Biochemist: The target is a carrier domain-containing protein from Amycolatopsis: MSIDEFLEIVARECGLYLTQDDLRTDFDQLPRWDSFHLLKLLSAFEAATGRPLSATRFLESRSLADLHAQVGTTE

The starting nanobody, numbered sequentially, is: QVQLQESGGGLVQTGGSLRLSCKASGRTSDIETVAWSRQAPGKQREFVASISWSNGDTYYSGSVKGRFTVSRDNAKETVYLQMNDLKPEDSAVYYCAALARSPYGSRGRFDVYWGRGTQVTVSS

Backbone model:
Amino acid sequence: MSIDEFLEIVARECGLYLTQDDLRTDFDQLPRWDSFHLLKLLSAFEAATGRPLSATRFLESRSLADLHAQVGTTE
Amino acid sequence: QVQLQESGGGLVQTGGSLRLSCKASGRTSDIETVAWSRQAPGKQREFVASISWSNGDTYYSGSVKGRFTVSRDNAKETVYLQMNDLKPEDSAVYYCAALARSPYGSRGRFDVYWGRGTQVTVSS
Repeated sequence: MSIDEFLEIVARECGLYLTQDDLRTDFDQLPRWDSFHLLKLLSAFEAATGRPLSATRFLESRSLADLHAQVGTTE
Repeated sequence: QVQLQESGGGLVQTGGSLRLSCKASGRTSDIETVAWSRQAPGKQREFVASISWSNGDTYYSGSVKGRFTVSRDNAKETVYLQMNDLKPEDSAVYYCAALARSPYGSRGRFDVYWGRGTQVTVSS
């Protein structure tokens, strides 16, 4: 999944209009980020990729880069 | 700290129903979100359903949507998972998780607390 496609999903699901520079920013440094966004994105990325994601790994992520790495992985 | 205890698992036939409970204790005022996940032997732990502690918004995985309902009872500090039309592929250990504001972190930082799990077995 491209970085642009990833950020489009984040904007659509969370209302957060972020840039590539924001990918490595920890969640606690992102304005208006909260834990609810993780659950929205987990569902959206499973739908977009057509495959299940690890709930443990996803919920324990610390940045958008951590999430992007998980949705780019193929089995 | 938040402690979670799941209950309500058991053996049920295909097409049957079960209701799981997740009772929270400790610093429950810090909870933002409760999620249900499940893990079958040899598989990764998969998301099932979630509910916001404050406003009751819910999200479901595609595999359970329309069959499972998550709800909460704030007075009992308990979240429920009603599972209907159960299938053999729903067999797993079901875990609840609380995503709670960290007392030592900034905004956007949270801690994840997992319960010990309850077994659900759906026979064909």

Structural biologist: All structures and binding effects here are predicted, and none is measured in a laboratory.

Biochemist: What happens in the binder's CDR1 with serine in place of Glu32 and arginine in place of Thr33?

Structural biologist: Glu32 hydrogen-bonds to target Ser35, and Thr33 lies against target Phe36 and Leu39. The mutant ranks worse, so the starting design remains the current lead. No reliable binding arrangement emerges, leaving the cause unclear.

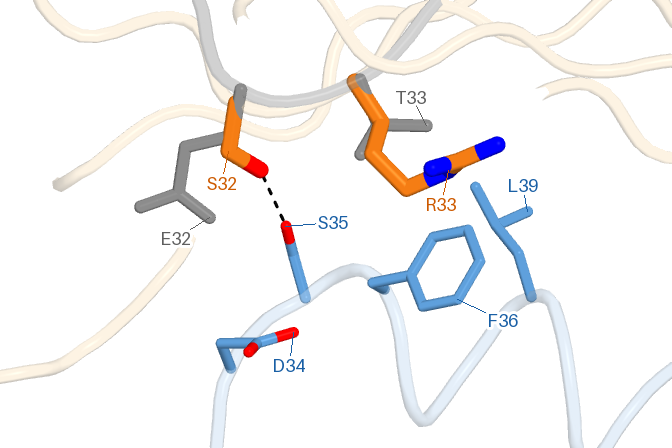
Serine 32 and arginine 33 near target Asp34, Ser35, Phe36 and Leu39, with old side chains gray, new ones orange and target residues blue. Here and below, any dashes link polar atoms that lie close in one sampled model; the text goes by what most predictions agree on, which may be fewer bonds.

Biochemist: And arginine in place of Ser52, with isoleucine in place of Leu99?

Structural biologist: Ser52, in CDR2, touches target Phe36; Leu99, in CDR3, touches target Ser35 and Leu59. Computed binding goes up, making this the current lead. Both positions keep those contacts, and Arg52 adds a salt bridge to target Asp34. That charge pairing may help, though neither change is tried alone.

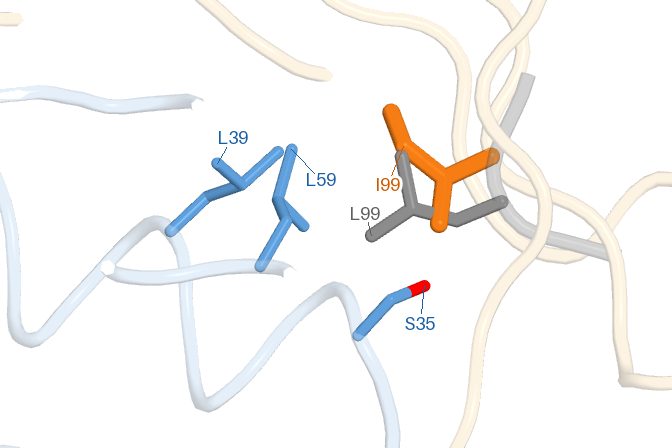
Isoleucine 99 beside target Ser35, Leu39 and Leu59.

Biochemist: What about leucine in place of Ala100?

Structural biologist: This CDR3 alanine has no lasting contact with the target. The ranking holds about level, and alanine stays. Leucine finds no partner either, so its extra hydrophobic surface probably goes unused.

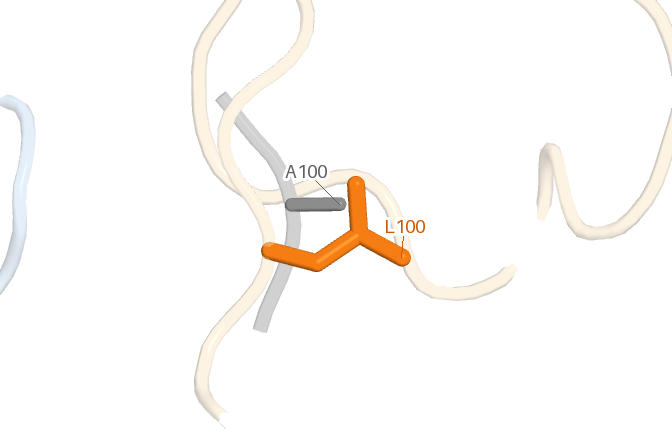
Leucine 100, with no target residue close enough to draw.

Biochemist: Valine in place of the binder's Tyr59?

Structural biologist: The tyrosine, in CDR2, rests on target Phe36, Lys40 and Ser43. There is a large predicted gain, and this becomes the current lead. Valine exchanges Ser43 for target Leu39. The binder's framework Phe47 also regains Leu39, while its Gln44 and Arg45 recover contacts with target Ser54 and Ala55. A smaller hydrophobic side chain seems to let the surfaces settle together.

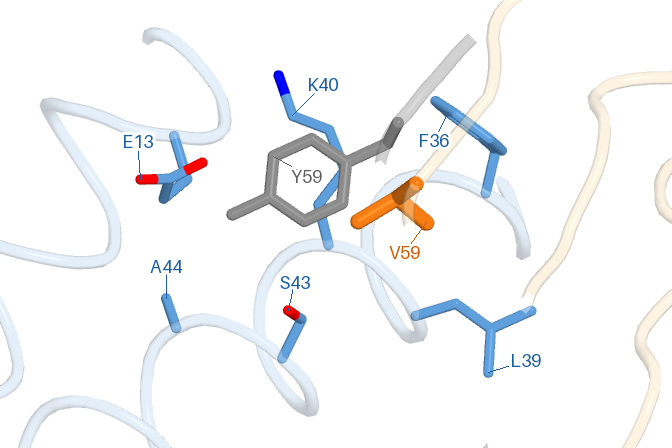
Valine 59 near target Phe36, Leu39, Lys40 and Ser43.

Biochemist: Tryptophan in place of Ser50, plus glutamine in place of Ser106?

Structural biologist: Ser50, in CDR2, sits against target Leu39, and Ser106, in CDR3, grazes target Arg62. This ranks far worse and is dropped. Trp50 touches target Leu39 and Ser43, while Gln106 holds nothing steadily. The recovered framework contacts disappear, suggesting that the big ring crowds the interface, though glutamine could share responsibility.

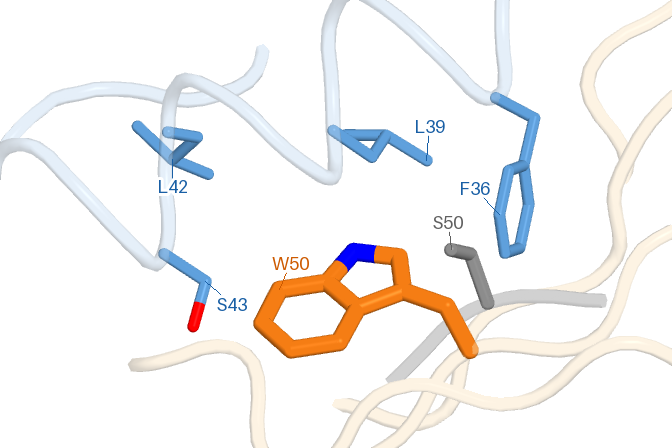
Tryptophan 50 beside target Phe36, Leu39, Leu42 and Ser43.

Biochemist: How does tyrosine in place of Gly108 fare?

Structural biologist: This CDR3 glycine only brushes the target, around Asp28 and Ser61. Computed binding hardly moves, so glycine stays. The ring leans on target Asp28, a charged residue that probably offers little hydrophobic burial.

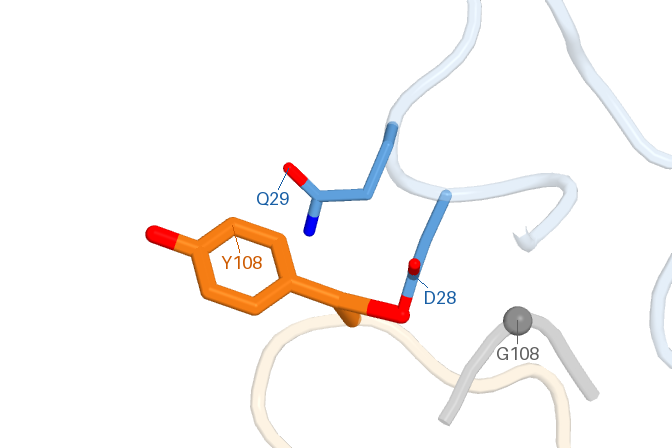
Tyrosine 108 near target Asp28 and Gln29, with the old binder overlaid on the new pose.

Biochemist: Leucine in place of Ile99, together with leucine in place of Val112?

Structural biologist: Both CDR3 residues touch target Leu59, and Ile99 also meets target Ser35. The pair brings a predicted gain and becomes the current lead. The restored Leu99 now contacts target Ser35 and Leu39, Leu112 covers Leu59, and the binder's Thr33 and Ala35 also reach Leu39. The two leucines may share the hydrophobic surface better, but their contributions cannot be separated.

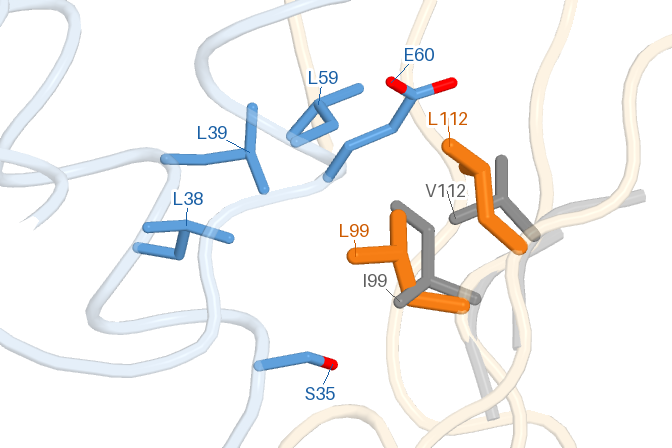
Leucines 99 and 112 near target Ser35, Leu38, Leu39 and Leu59.

Biochemist: Suppose tyrosine in place of Gly108 comes with proline in place of Phe110?

Structural biologist: Gly108 skims target Phe27 and Asp28, while Phe110, also in CDR3, nestles against target Ser35 and Leu38. The result is a predicted loss, and neither is kept. Tyr108 makes a backbone hydrogen bond to Asp28, but Pro110 loses steady contact, and the binder's Arg109 loses its salt bridge to Asp28. Tyrosine alone is neutral in an earlier lead, so proline's rigid backbone is the likelier cause.

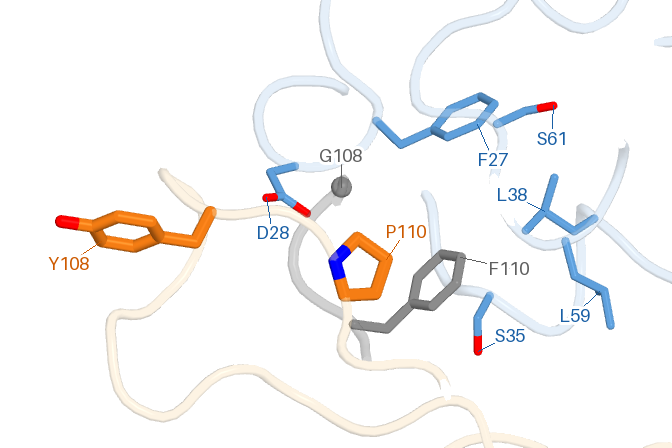
Tyrosine 108 and proline 110 near target Phe27, Asp28, Ser35 and Leu38.

Biochemist: What of tyrosine in place of Arg52 and tryptophan in place of Leu112?

Structural biologist: Arg52 pairs with target Asp34 and touches target Phe36; Leu112 lies on target Leu59. Computed binding goes down sharply, so the current lead stands. Tyr52 keeps Phe36 but forfeits the salt bridge. Trp112 retains Leu59 and hydrogen-bonds to its backbone, yet CDR1 loses hydrogen bonds to the backbone of target Ser35 and Phe36. Lost charge, added bulk or both could be responsible.

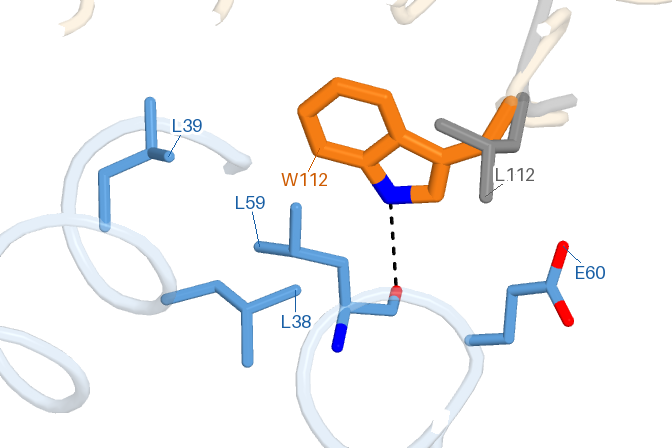
Tryptophan 112 near target Leu38, Leu39, Leu59 and Glu60.

Biochemist: Glutamate in place of Asp57, with threonine in place of Leu99?

Structural biologist: Asp57, in CDR2, contacts target Phe36, and Leu99 contacts target Ser35 and Leu39. The mutant ranks worse and is set aside. Glu57 adds a salt bridge to target Lys40, and Thr99 hydrogen-bonds to Ser35, but both Thr99 and the binder's Thr33 let go of Leu39. The new polar links may not repay that lost packing.

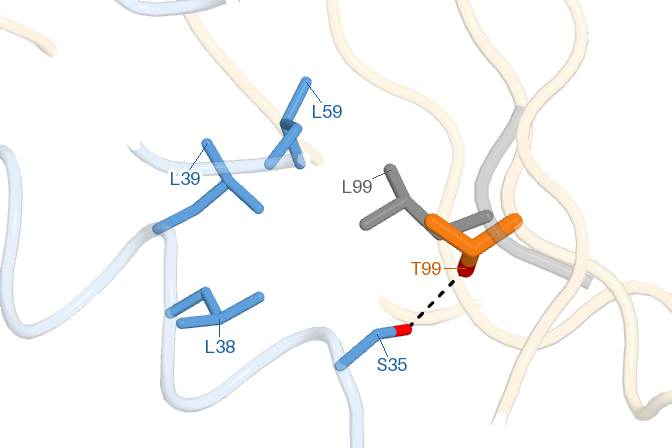
Threonine 99 near target Ser35, Leu38, Leu39 and Leu59.

Biochemist: Threonine in place of Arg107, and glutamine in place of Phe110?

Structural biologist: Arg107, in CDR3, has no stable partner, whereas Phe110 meets target Ser35 and Leu38. The ranking is much the same, and the current lead stays. Thr107 grazes target Asp28, Gln110 keeps only Ser35, and the binder's Arg109 loses its salt bridge. Apparently neither that bridge nor the aromatic ring is essential.

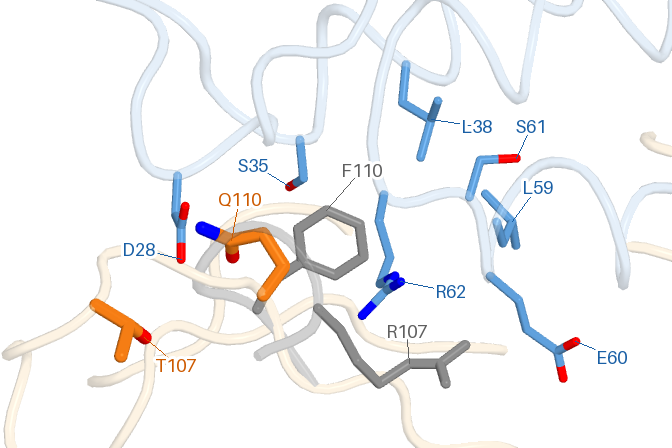
Threonine 107 and glutamine 110 near target Asp28, Ser35, Leu38 and Arg62.

Biochemist: What does tryptophan in place of Asp57 do?

Structural biologist: The aspartate's partner is target Phe36. This change gives a predicted loss and is not kept. Tryptophan still touches Phe36, but the binder's Val59 loses target Leu39, so the substitution may disturb neighboring packing.

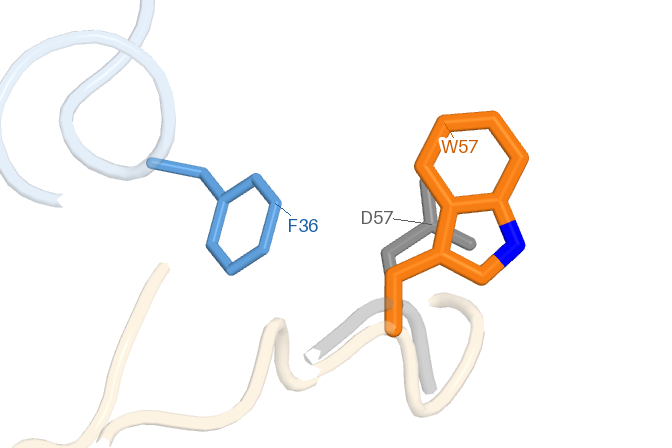
Tryptophan 57 beside target Phe36.

Biochemist: And histidine in place of Arg109?

Structural biologist: This CDR3 arginine lies against target Asp28 and forms a salt bridge with it. Computed binding is essentially unchanged, and arginine stays. Histidine scarcely reaches Asp28, again suggesting that this charge pair adds little.

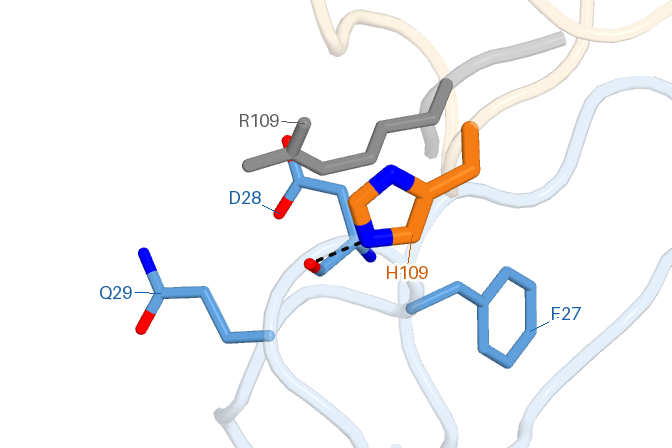
Histidine 109 near target Phe27, Asp28 and Gln29.

Biochemist: Glycine in place of Asn55?

Structural biologist: Asn55, in CDR2, makes no consistent target contact. The mutant ranks about equally and is not adopted. Glycine makes none either, so the position probably lies outside the interface.

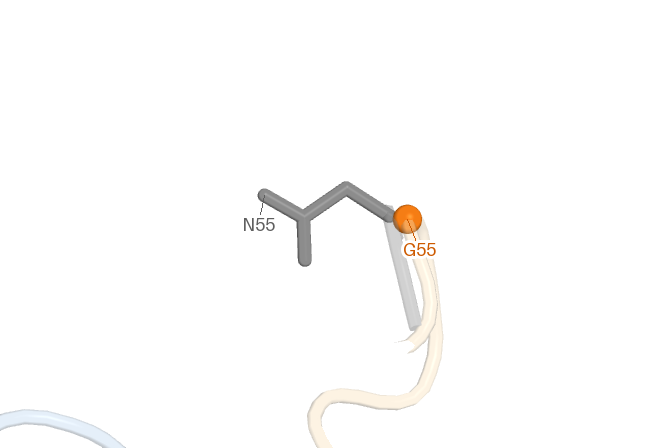
Glycine 55, with no target residue close enough to draw.

Biochemist: How about valine in place of Asp57?

Structural biologist: Again the aspartate starts against target Phe36. The predicted loss is large, so aspartate remains. Valine keeps that contact, but the binder's Val59 loses target Leu39 and its Thr33 loses packing on target Ser35. Every replacement here keeps Phe36 yet ranks worse, although glutamate comes with a second change. Aspartate may support the loop's shape, which the contacts alone cannot establish.

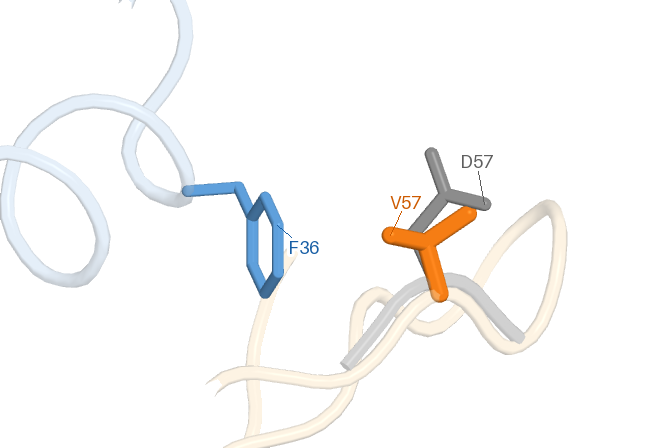
Valine 57 beside target Phe36.

Biochemist: And histidine in place of Leu112?

Structural biologist: The leucine sits against target Leu59. Computed binding goes down, and leucine stays. Histidine only skims target Leu59 and Glu60, and the binder's Phe110 loses target Leu38. A polar ring probably suits this hydrophobic spot less well than leucine.

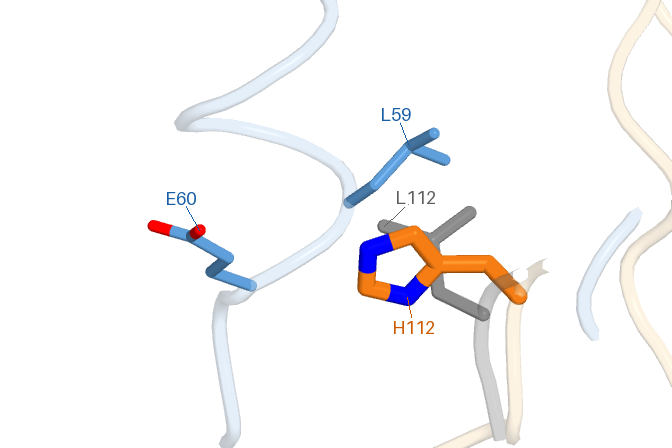
Histidine 112 near target Leu59 and Glu60.

Biochemist: Which design comes out best overall?

Structural biologist: The current lead, with arginine in place of Ser52, valine in place of Tyr59 and leucine in place of Val112. It ranks far better than the start, and its interface is predicted confidently: QVQLQESGGGLVQTGGSLRLSCKASGRTSDIETVAWSRQAPGKQREFVASIRWSNGDTVYSGSVKGRFTVSRDNAKETVYLQMNDLKPEDSAVYYCAALARSPYGSRGRFDLYWGRGTQVTVSS

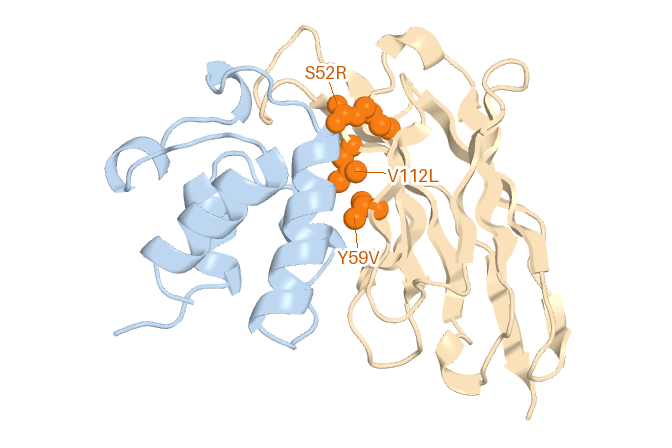
The final complex, with the target pale blue, the binder pale orange and side chains differing from the start as orange spheres.

Biochemist: So what does this target want from a binder?

Structural biologist: The predictions favor close packing around target Phe36, Leu39 and Leu59. On the binder, that means compact valine at 59, the clearest single gain, and leucines at 99 and 112. They also favor keeping Asp57 and, with less certainty, Arg52 opposite target Asp34, a small residue at 50, and Glu32 and Thr33 hydrogen-bonding around target Ser35. The framework contributes too, with Phe47 on target Leu39 and Leu42, and Trp114 on target Leu59.

Changes at binder positions 55, 100, 108 and 109 alone make little predicted difference. The predictions argue against hydrophobic replacements at 57 and histidine at 112. From paired changes, they also caution against tryptophan at 50 or 112, proline at 110, and trading packing on target Leu39 for extra polar contacts.